# Tuning a nanobody interface against bacterial cytidine deaminase

Target, a bacterial cytidine deaminase: MIERFEPLLEAARAVTGEFPLSPDGLSAGGVGAAILTAGGNVYTGICIDVSCGIGFCAEHAAIAEMLKHRETQIVAVVAVCEEGVLPPCGRCREFMMQIDRRNADAEVMVAEDTVVKLGSLLPFYWNG

Starting nanobody, numbered sequentially along the chain: QVKLQESGGGLVQPGGSLRLSCASSVPIVRLGLSGWYRQAPGKQRELVAGIFSNGFPSYADSVKGRFTISRDDAKNTVFLQMNSLTTEDTAVYYCNAYLYEEGELTDYWGQGTQVTVSS

Backbone model:
Amino acid sequence: MIERFEPLLEAARAVTGEFPLSPDGLSAGGVGAAILTAGGNVYTGICIDVSCGIGFCAEHAAIAEMLKHRETQIVAVVAVCEEGVLPPCGRCREFMMQIDRRNADAEVMVAEDTVVKLGSLLPFYWNG
Amino acid sequence: QVKLQESGGGLVQPGGSLRLSCASSVPIVRLGLSGWYRQAPGKQRELVAGIFSNGFPSYADSVKGRFTISRDDAKNTVFLQMNSLTTEDTAVYYCNAYLYEEGELTDYWGQGTQVTVSS
Repeated sequence: MIERFEPLLEAARAVTGEFPLSPDGLSAGGVGAAILTAGGNVYTGICIDVSCGIGFCAEHAAIAEMLKHRETQIVAVVAVCEEGVLPPCGRCREFMMQIDRRNADAEVMVAEDTVVKLGSLLPFYWNG
Repeated sequence: QVKLQESGGGLVQPGGSLRLSCASSVPIVRLGLSGWYRQAPGKQRELVAGIFSNGFPSYADSVKGRFTISRDDAKNTVFLQMNSLTTEDTAVYYCNAYLYEEGELTDYWGQGTQVTVSS
């Protein structure tokens, strides 16, 4: 366990918990995410698992709230499900890079004992 | 240099309460994350609670519902209210904070305060 990530990991776990949205087996909350900004603020989000290409990852929800508060620089990010830590999907990696070039230096927890820089997970983003 | 000073530790009976304080030499709004870790003899240091700059709290499972972290920005102080204490809570409690500067997180630690839960 990486000690400096423990509070952020608990923030993500606190919002994680799958629950149904409709009788058709759609759901939300199976993945929770937490983002620490350079301003020291934490934003959390949950995933939305619905049809027709509408759903999105927990990181997207956390990022949207961060942007609502006019923050763009991410220092650390983690996402979890019931089974443990999940690395960000490719869309989430791209999203974070497009928001602020400094996010190449953001620490991403990809496993309980493993943190890497976002730039190493996406060395060439769409415009670079 | 950030300096952190704990206070409020001591001896308490099981079921009792203590309130720990951590005074910071800089405004705690500049500290991206501040909180408490504890270390019992022969064990690894573990998270107790943290509080982020926007007031979002984070707790270890072992203390949820019993401990409350808070802060007073005007006093540059982080507090840990510890209720329903058991002998398993006996440890040295360390105040900790992280400051983001020049692309790096730098951590700072207090000297620790002893909490002993004993009948």

All structures and binding outcomes here were computed predictions, not measurements.

## CDR2 and CDR3 against the target's first helix and nearby strands

The first variant carried Phe52Arg in the binder's CDR2, where the phenyl ring had rested against target Pro7, Leu8, Leu36 and Val42. The predicted verdict was sharply reduced binding. The variant could not be placed reliably on the target, probably because a charged side chain suited this nonpolar patch poorly. The starting design remained the baseline.

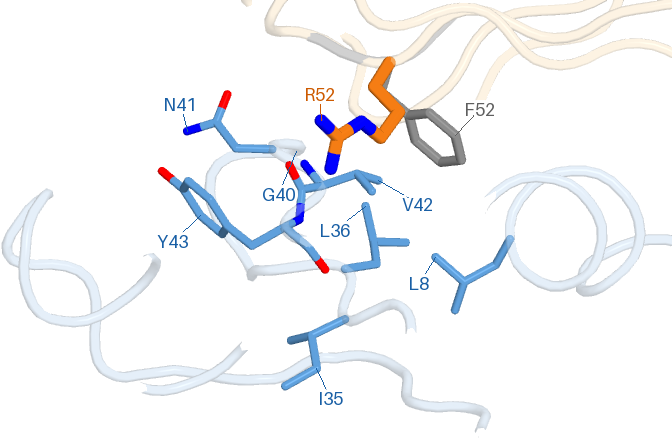
Phe52Arg laid onto the earlier pose, with the old side chain gray, the new one orange, and target residues including Leu8, Leu36 and Val42 blue. Throughout, dashed lines are the polar contacts of just the one model drawn; the description keeps to bonds found in a majority of the models.

Tyr98Asn shortened a CDR3 residue that had leaned on target Arg4. Grafting it onto the baseline left the modelled grip about the same. Asn98 made no lasting contact, which suggested that the ring had contributed little. Tyr98 was retained.

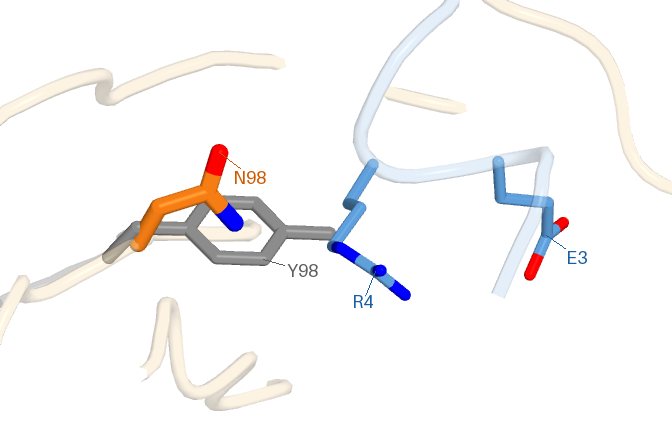
Tyr98Asn beside target Glu3 and Arg4.

Ser58Gly in CDR2 came with Leu105Pro in CDR3. The serine had touched target Pro7 and hydrogen-bonded to its backbone, while the leucine had met target Val75. The pair was predicted to be strongly destabilizing for binding and was discarded. No dependable bound structure emerged. Glycine loosens a backbone and proline restricts it, so either might have disturbed the binding surface.

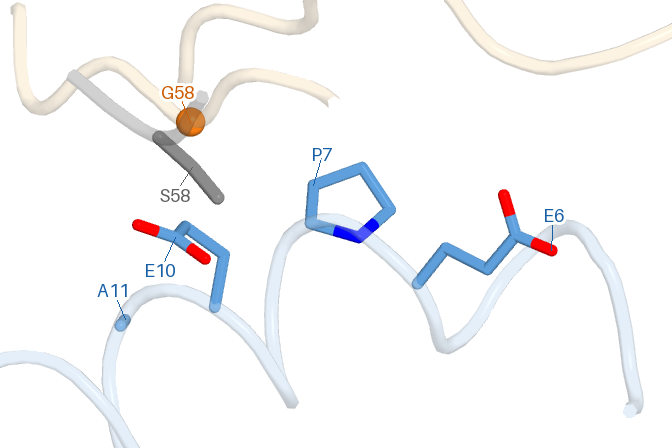
Ser58Gly near target Pro7, Glu10 and Ala11.

## CDR1 and CDR2 around the target's Leu36–Val42 segment

Gly32Gln added a side chain in CDR1, where glycine had only grazed target Leu36 and Gly40. In the model, this variant looked like a better binder than the baseline, and replaced it. Gln32 lay against both residues and hydrogen-bonded to the backbone of target Ala38, plausibly filling unused space.

Elsewhere, binder Glu104 gained a salt bridge to target Lys117. Binder Asn54 and Tyr100 lost hydrogen bonds to target Val42 and Gln73, respectively, and binder Phe56 lost contact with target Thr44.

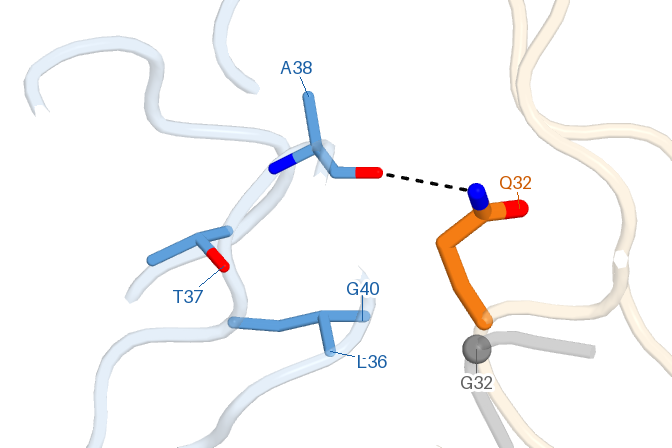
Gly32Gln beside target Leu36, Ala38 and Gly40.

Phe52Trp enlarged the ring that sat on target Pro7, Leu8, Leu36 and Val42. Here the substitution greatly lowered predicted binding, so Phe52 stayed. With no trustworthy pose to inspect, one reasonable inference was that the site demanded a particular shape as well as nonpolar character.

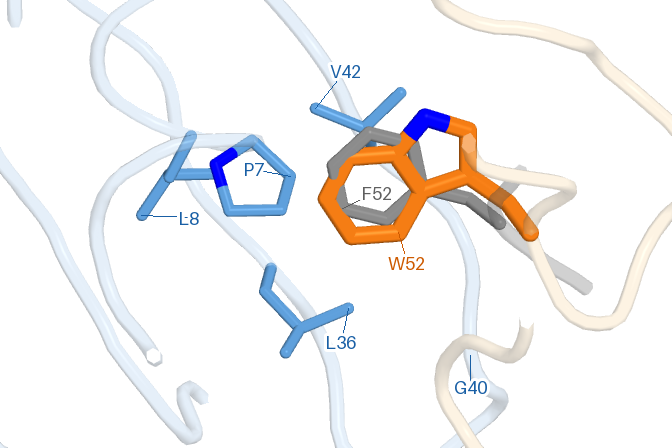
Phe52Trp among target Pro7, Leu8, Leu36 and Val42.

Ser53Asn altered a CDR2 residue that had touched target Gly40 and shared a backbone-to-backbone hydrogen bond with it. The computed verdict was greatly improved binding, and the variant became the baseline. Asn53 kept those contacts and added a hydrogen bond to the backbone of target Gly39. Binder Asn54 regained hydrogen bonds with target Asn41 and Val42, and binder Leu105 reached target Arg4. The amide probably helped seat CDR2 along the loop's exposed backbone.

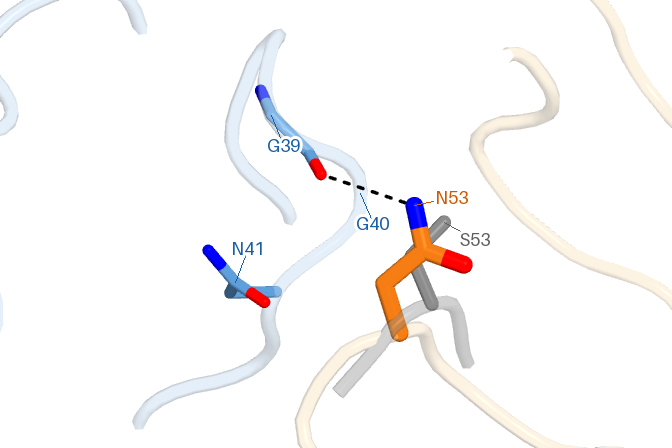
Ser53Asn beside target Gly39, Gly40 and Asn41.

Gly50Asp and Phe52Leu were combined in CDR2. Gly50 had made no steady contact, whereas Phe52 had covered target Pro7, Leu8, Leu36 and Val42. Adding both severely loosened the predicted grip, and neither was kept. The complex could not be modelled with confidence. A crowded charge, a smaller nonpolar side chain, or both could have been responsible.

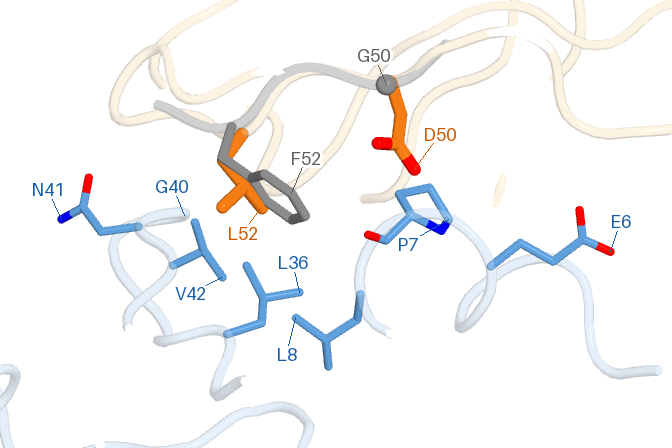
Gly50Asp and Phe52Leu laid onto the earlier pose, near target Pro7, Leu8, Leu36 and Val42.

## CDR2 between the target's helix and Val42

Ser58Arg replaced the serine that had touched and hydrogen-bonded to target Pro7. The change was predicted to be roughly neutral for binding and was not adopted. Arg58 lost the hydrogen bond but lay along target Pro7, Glu10 and Ala11, forming a salt bridge with Glu10. The cost of immobilizing and partly dehydrating arginine may have cancelled those gains.

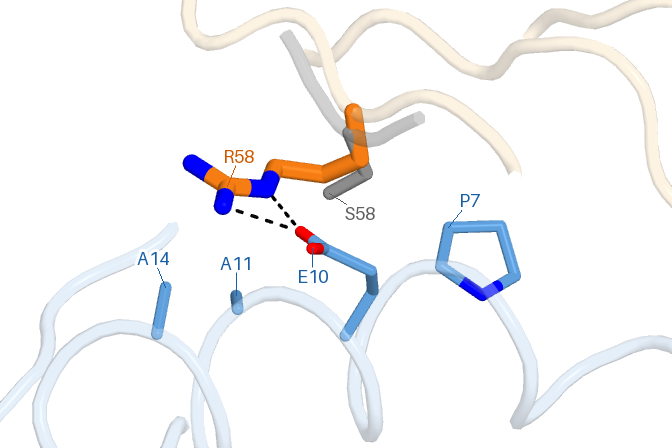
Ser58Arg alongside target Pro7, Glu10 and Ala11.

The next variant paired Phe56Ile with Ser58Val. Phe56 had rested on target Val42, and Ser58 had still held its contacts with target Pro7. This variant looked like a better binder in the prediction, and both substitutions entered the baseline. Ile56 preserved the Val42 contact, while Val58 gave up the hydrogen bond and spread across target Pro7, Glu10 and Ala11. Compact, branched side chains seemed to fit this surface, although neither substitution was tested alone.

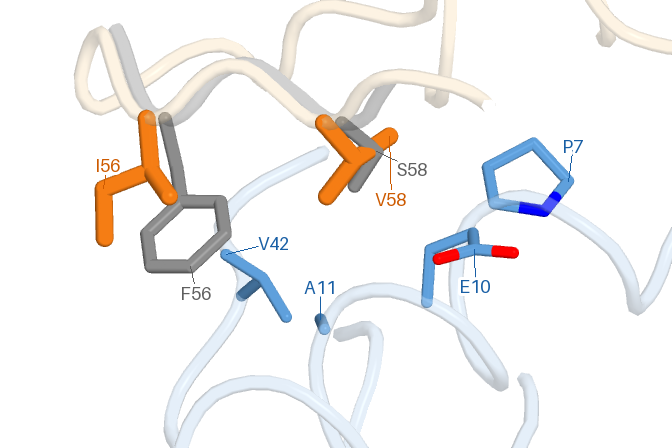
Phe56Ile and Ser58Val with target Pro7, Glu10, Ala11 and Val42.

Phe52Tyr was then tried with Asn54Ile. Phe52 had occupied its nonpolar patch, and Asn54 had touched target Asn41 and formed hydrogen bonds with Asn41 and Val42. Here the pair lowered expected binding steeply, and the baseline stood. No reliable pose was found. Burying a hydroxyl or removing the amide might each have been costly, but their effects could not be separated.

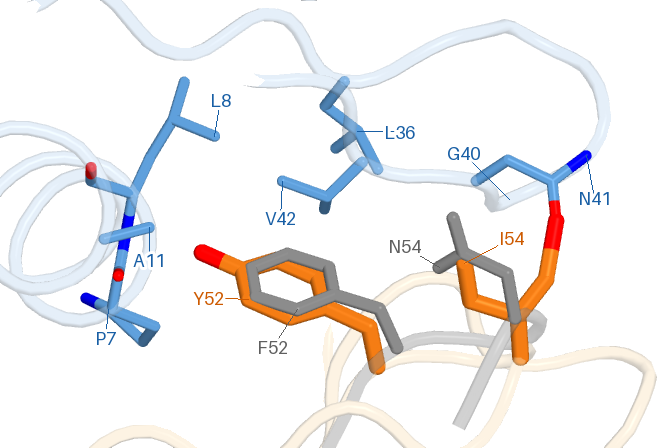
Phe52Tyr and Asn54Ile near target Leu8, Leu36, Asn41 and Val42.

## The CDRs at the target's Pro7 and Gly39–Val42 stretch

Leu33Ile reshaped a CDR1 side chain that had touched target Pro7. The modelled verdict was essentially unchanged binding, so Leu33 remained. Ile33 contacted both Pro7 and Leu36 on the target, while binder Gln32 stopped packing against target Ala38. The position apparently accepted either of these similarly sized aliphatic residues.

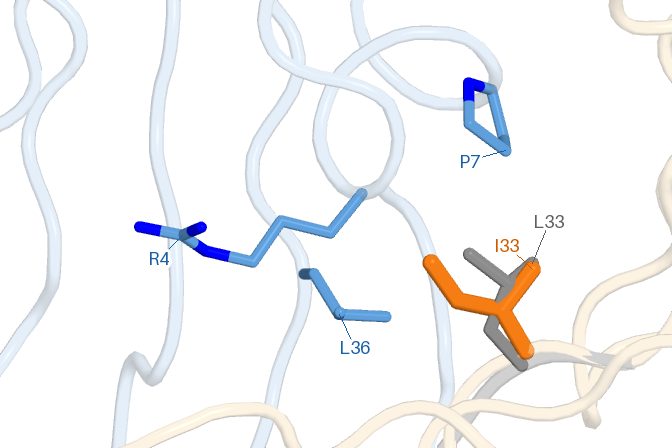
Leu33Ile near target Arg4, Pro7 and Leu36.

Asn53Gln came with Tyr100Met in CDR3. Asn53 had hydrogen-bonded to target Gly39 and Gly40, and Tyr100 had leaned on target Val75. Grafting the pair onto the baseline loosened its predicted grip, and both were dropped. Gln53 held Gly40 but lost the Gly39 bond. Met100 touched target Ala38 and Val75, while binder Gln32 lost its packing against Ala38. The longer amide may have been poorly positioned, though methionine could also have contributed.

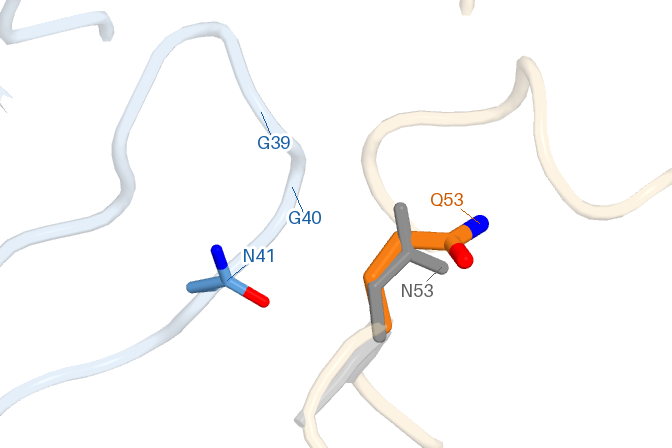
Asn53Gln beside target Gly39, Gly40 and Asn41.

Leu31Val in CDR1 was combined with Asn53Arg. Leu31 had only brushed target Gly40, while Asn53 had bonded to both glycines of that loop. The combination was computed to be destabilizing for binding and was set aside. Val31 had no stable contact, yet Arg53 kept both hydrogen bonds. Binder Tyr100 and Leu105 gained packing against target Ala38 and Leu36, while binder Gln32 and Tyr37 lost theirs against target Ala38 and Glu3. These mixed changes did not clearly explain the result.

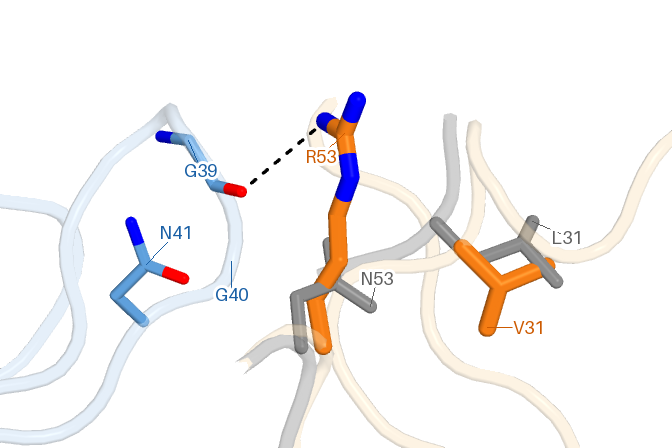
Leu31Val and Asn53Arg near target Gly39, Gly40 and Asn41.

Leu33Tyr put an aromatic ring where leucine had met target Pro7. In the model, this variant looked like a worse binder than the baseline and was not kept. Tyr33 still touched Pro7, and binder Tyr98 and Tyr100 gained contacts with target Pro7 and Ala38. Binder Gln32 lost its Ala38 packing, but that had also happened with the neutral Leu33Ile. Tyrosine's bulk or polarity therefore seemed a likelier cause.

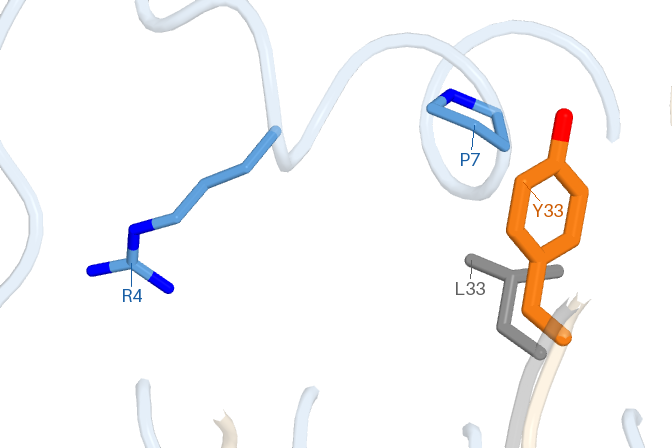
Leu33Tyr beside target Arg4 and Pro7.

Asn54Thr was paired with Tyr98Gln. Asn54 had hydrogen-bonded to target Asn41 and Val42, and Tyr98 had rested against target Arg4. Here the substitutions lowered predicted binding drastically, and neither was carried forward. Thr54 still touched Asn41 but lost both hydrogen bonds, whereas Gln98 kept contact with Arg4 and bonded to its backbone. Because position 98 had tolerated asparagine earlier, Asn54Thr was the more probable cause, though it was never isolated.

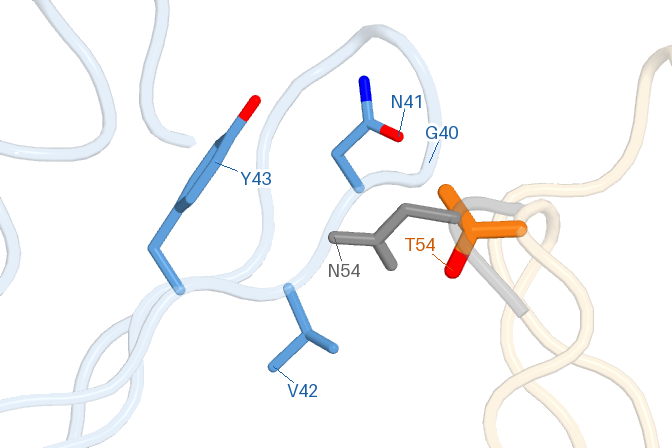
Asn54Thr beside target Gly40, Asn41 and Val42.

## The interface as a whole

The best design carried Gly32Gln, Ser53Asn, Phe56Ile and Ser58Val, and was predicted to bind far better than the starting nanobody.

Final sequence: QVKLQESGGGLVQPGGSLRLSCASSVPIVRLQLSGWYRQAPGKQRELVAGIFNNGIPVYADSVKGRFTISRDDAKNTVFLQMNSLTTEDTAVYYCNAYLYEEGELTDYWGQGTQVTVSS

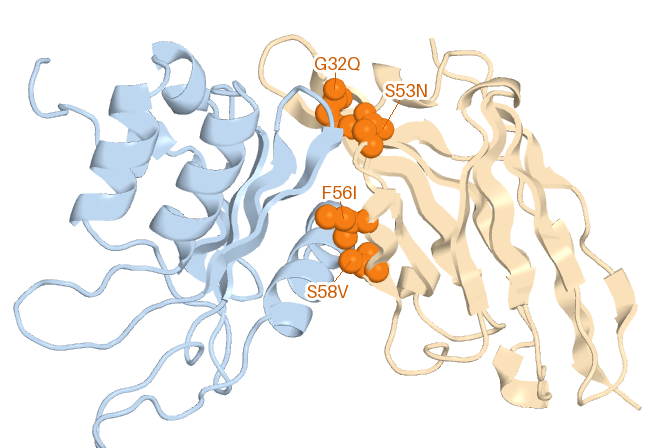
The final complex, with the target pale blue, the binder pale orange and the substituted side chains as orange spheres.

The predictions favored a binder that covered the target's nonpolar patch with Phe52 and offered amides to the neighboring backbone: Gln32 to target Ala38, Asn53 to Gly39 and, less certainly, Asn54 to Val42. They also favored Ile56 and Val58 together, and leucine or isoleucine at position 33. Framework Tyr37, Arg45 and Trp109 engaged target Glu3, but their importance went untested.

The predictions argued against arginine or tryptophan at binder position 52 and tyrosine at 33. Paired substitutions gave less specific warnings against longer side chains at 53, replacing Asn54, aspartate at 50, and glycine at 58 with proline at 105. Overall, they favored closely fitting nonpolar groups and well-placed backbone hydrogen bonds over simply adding contacts.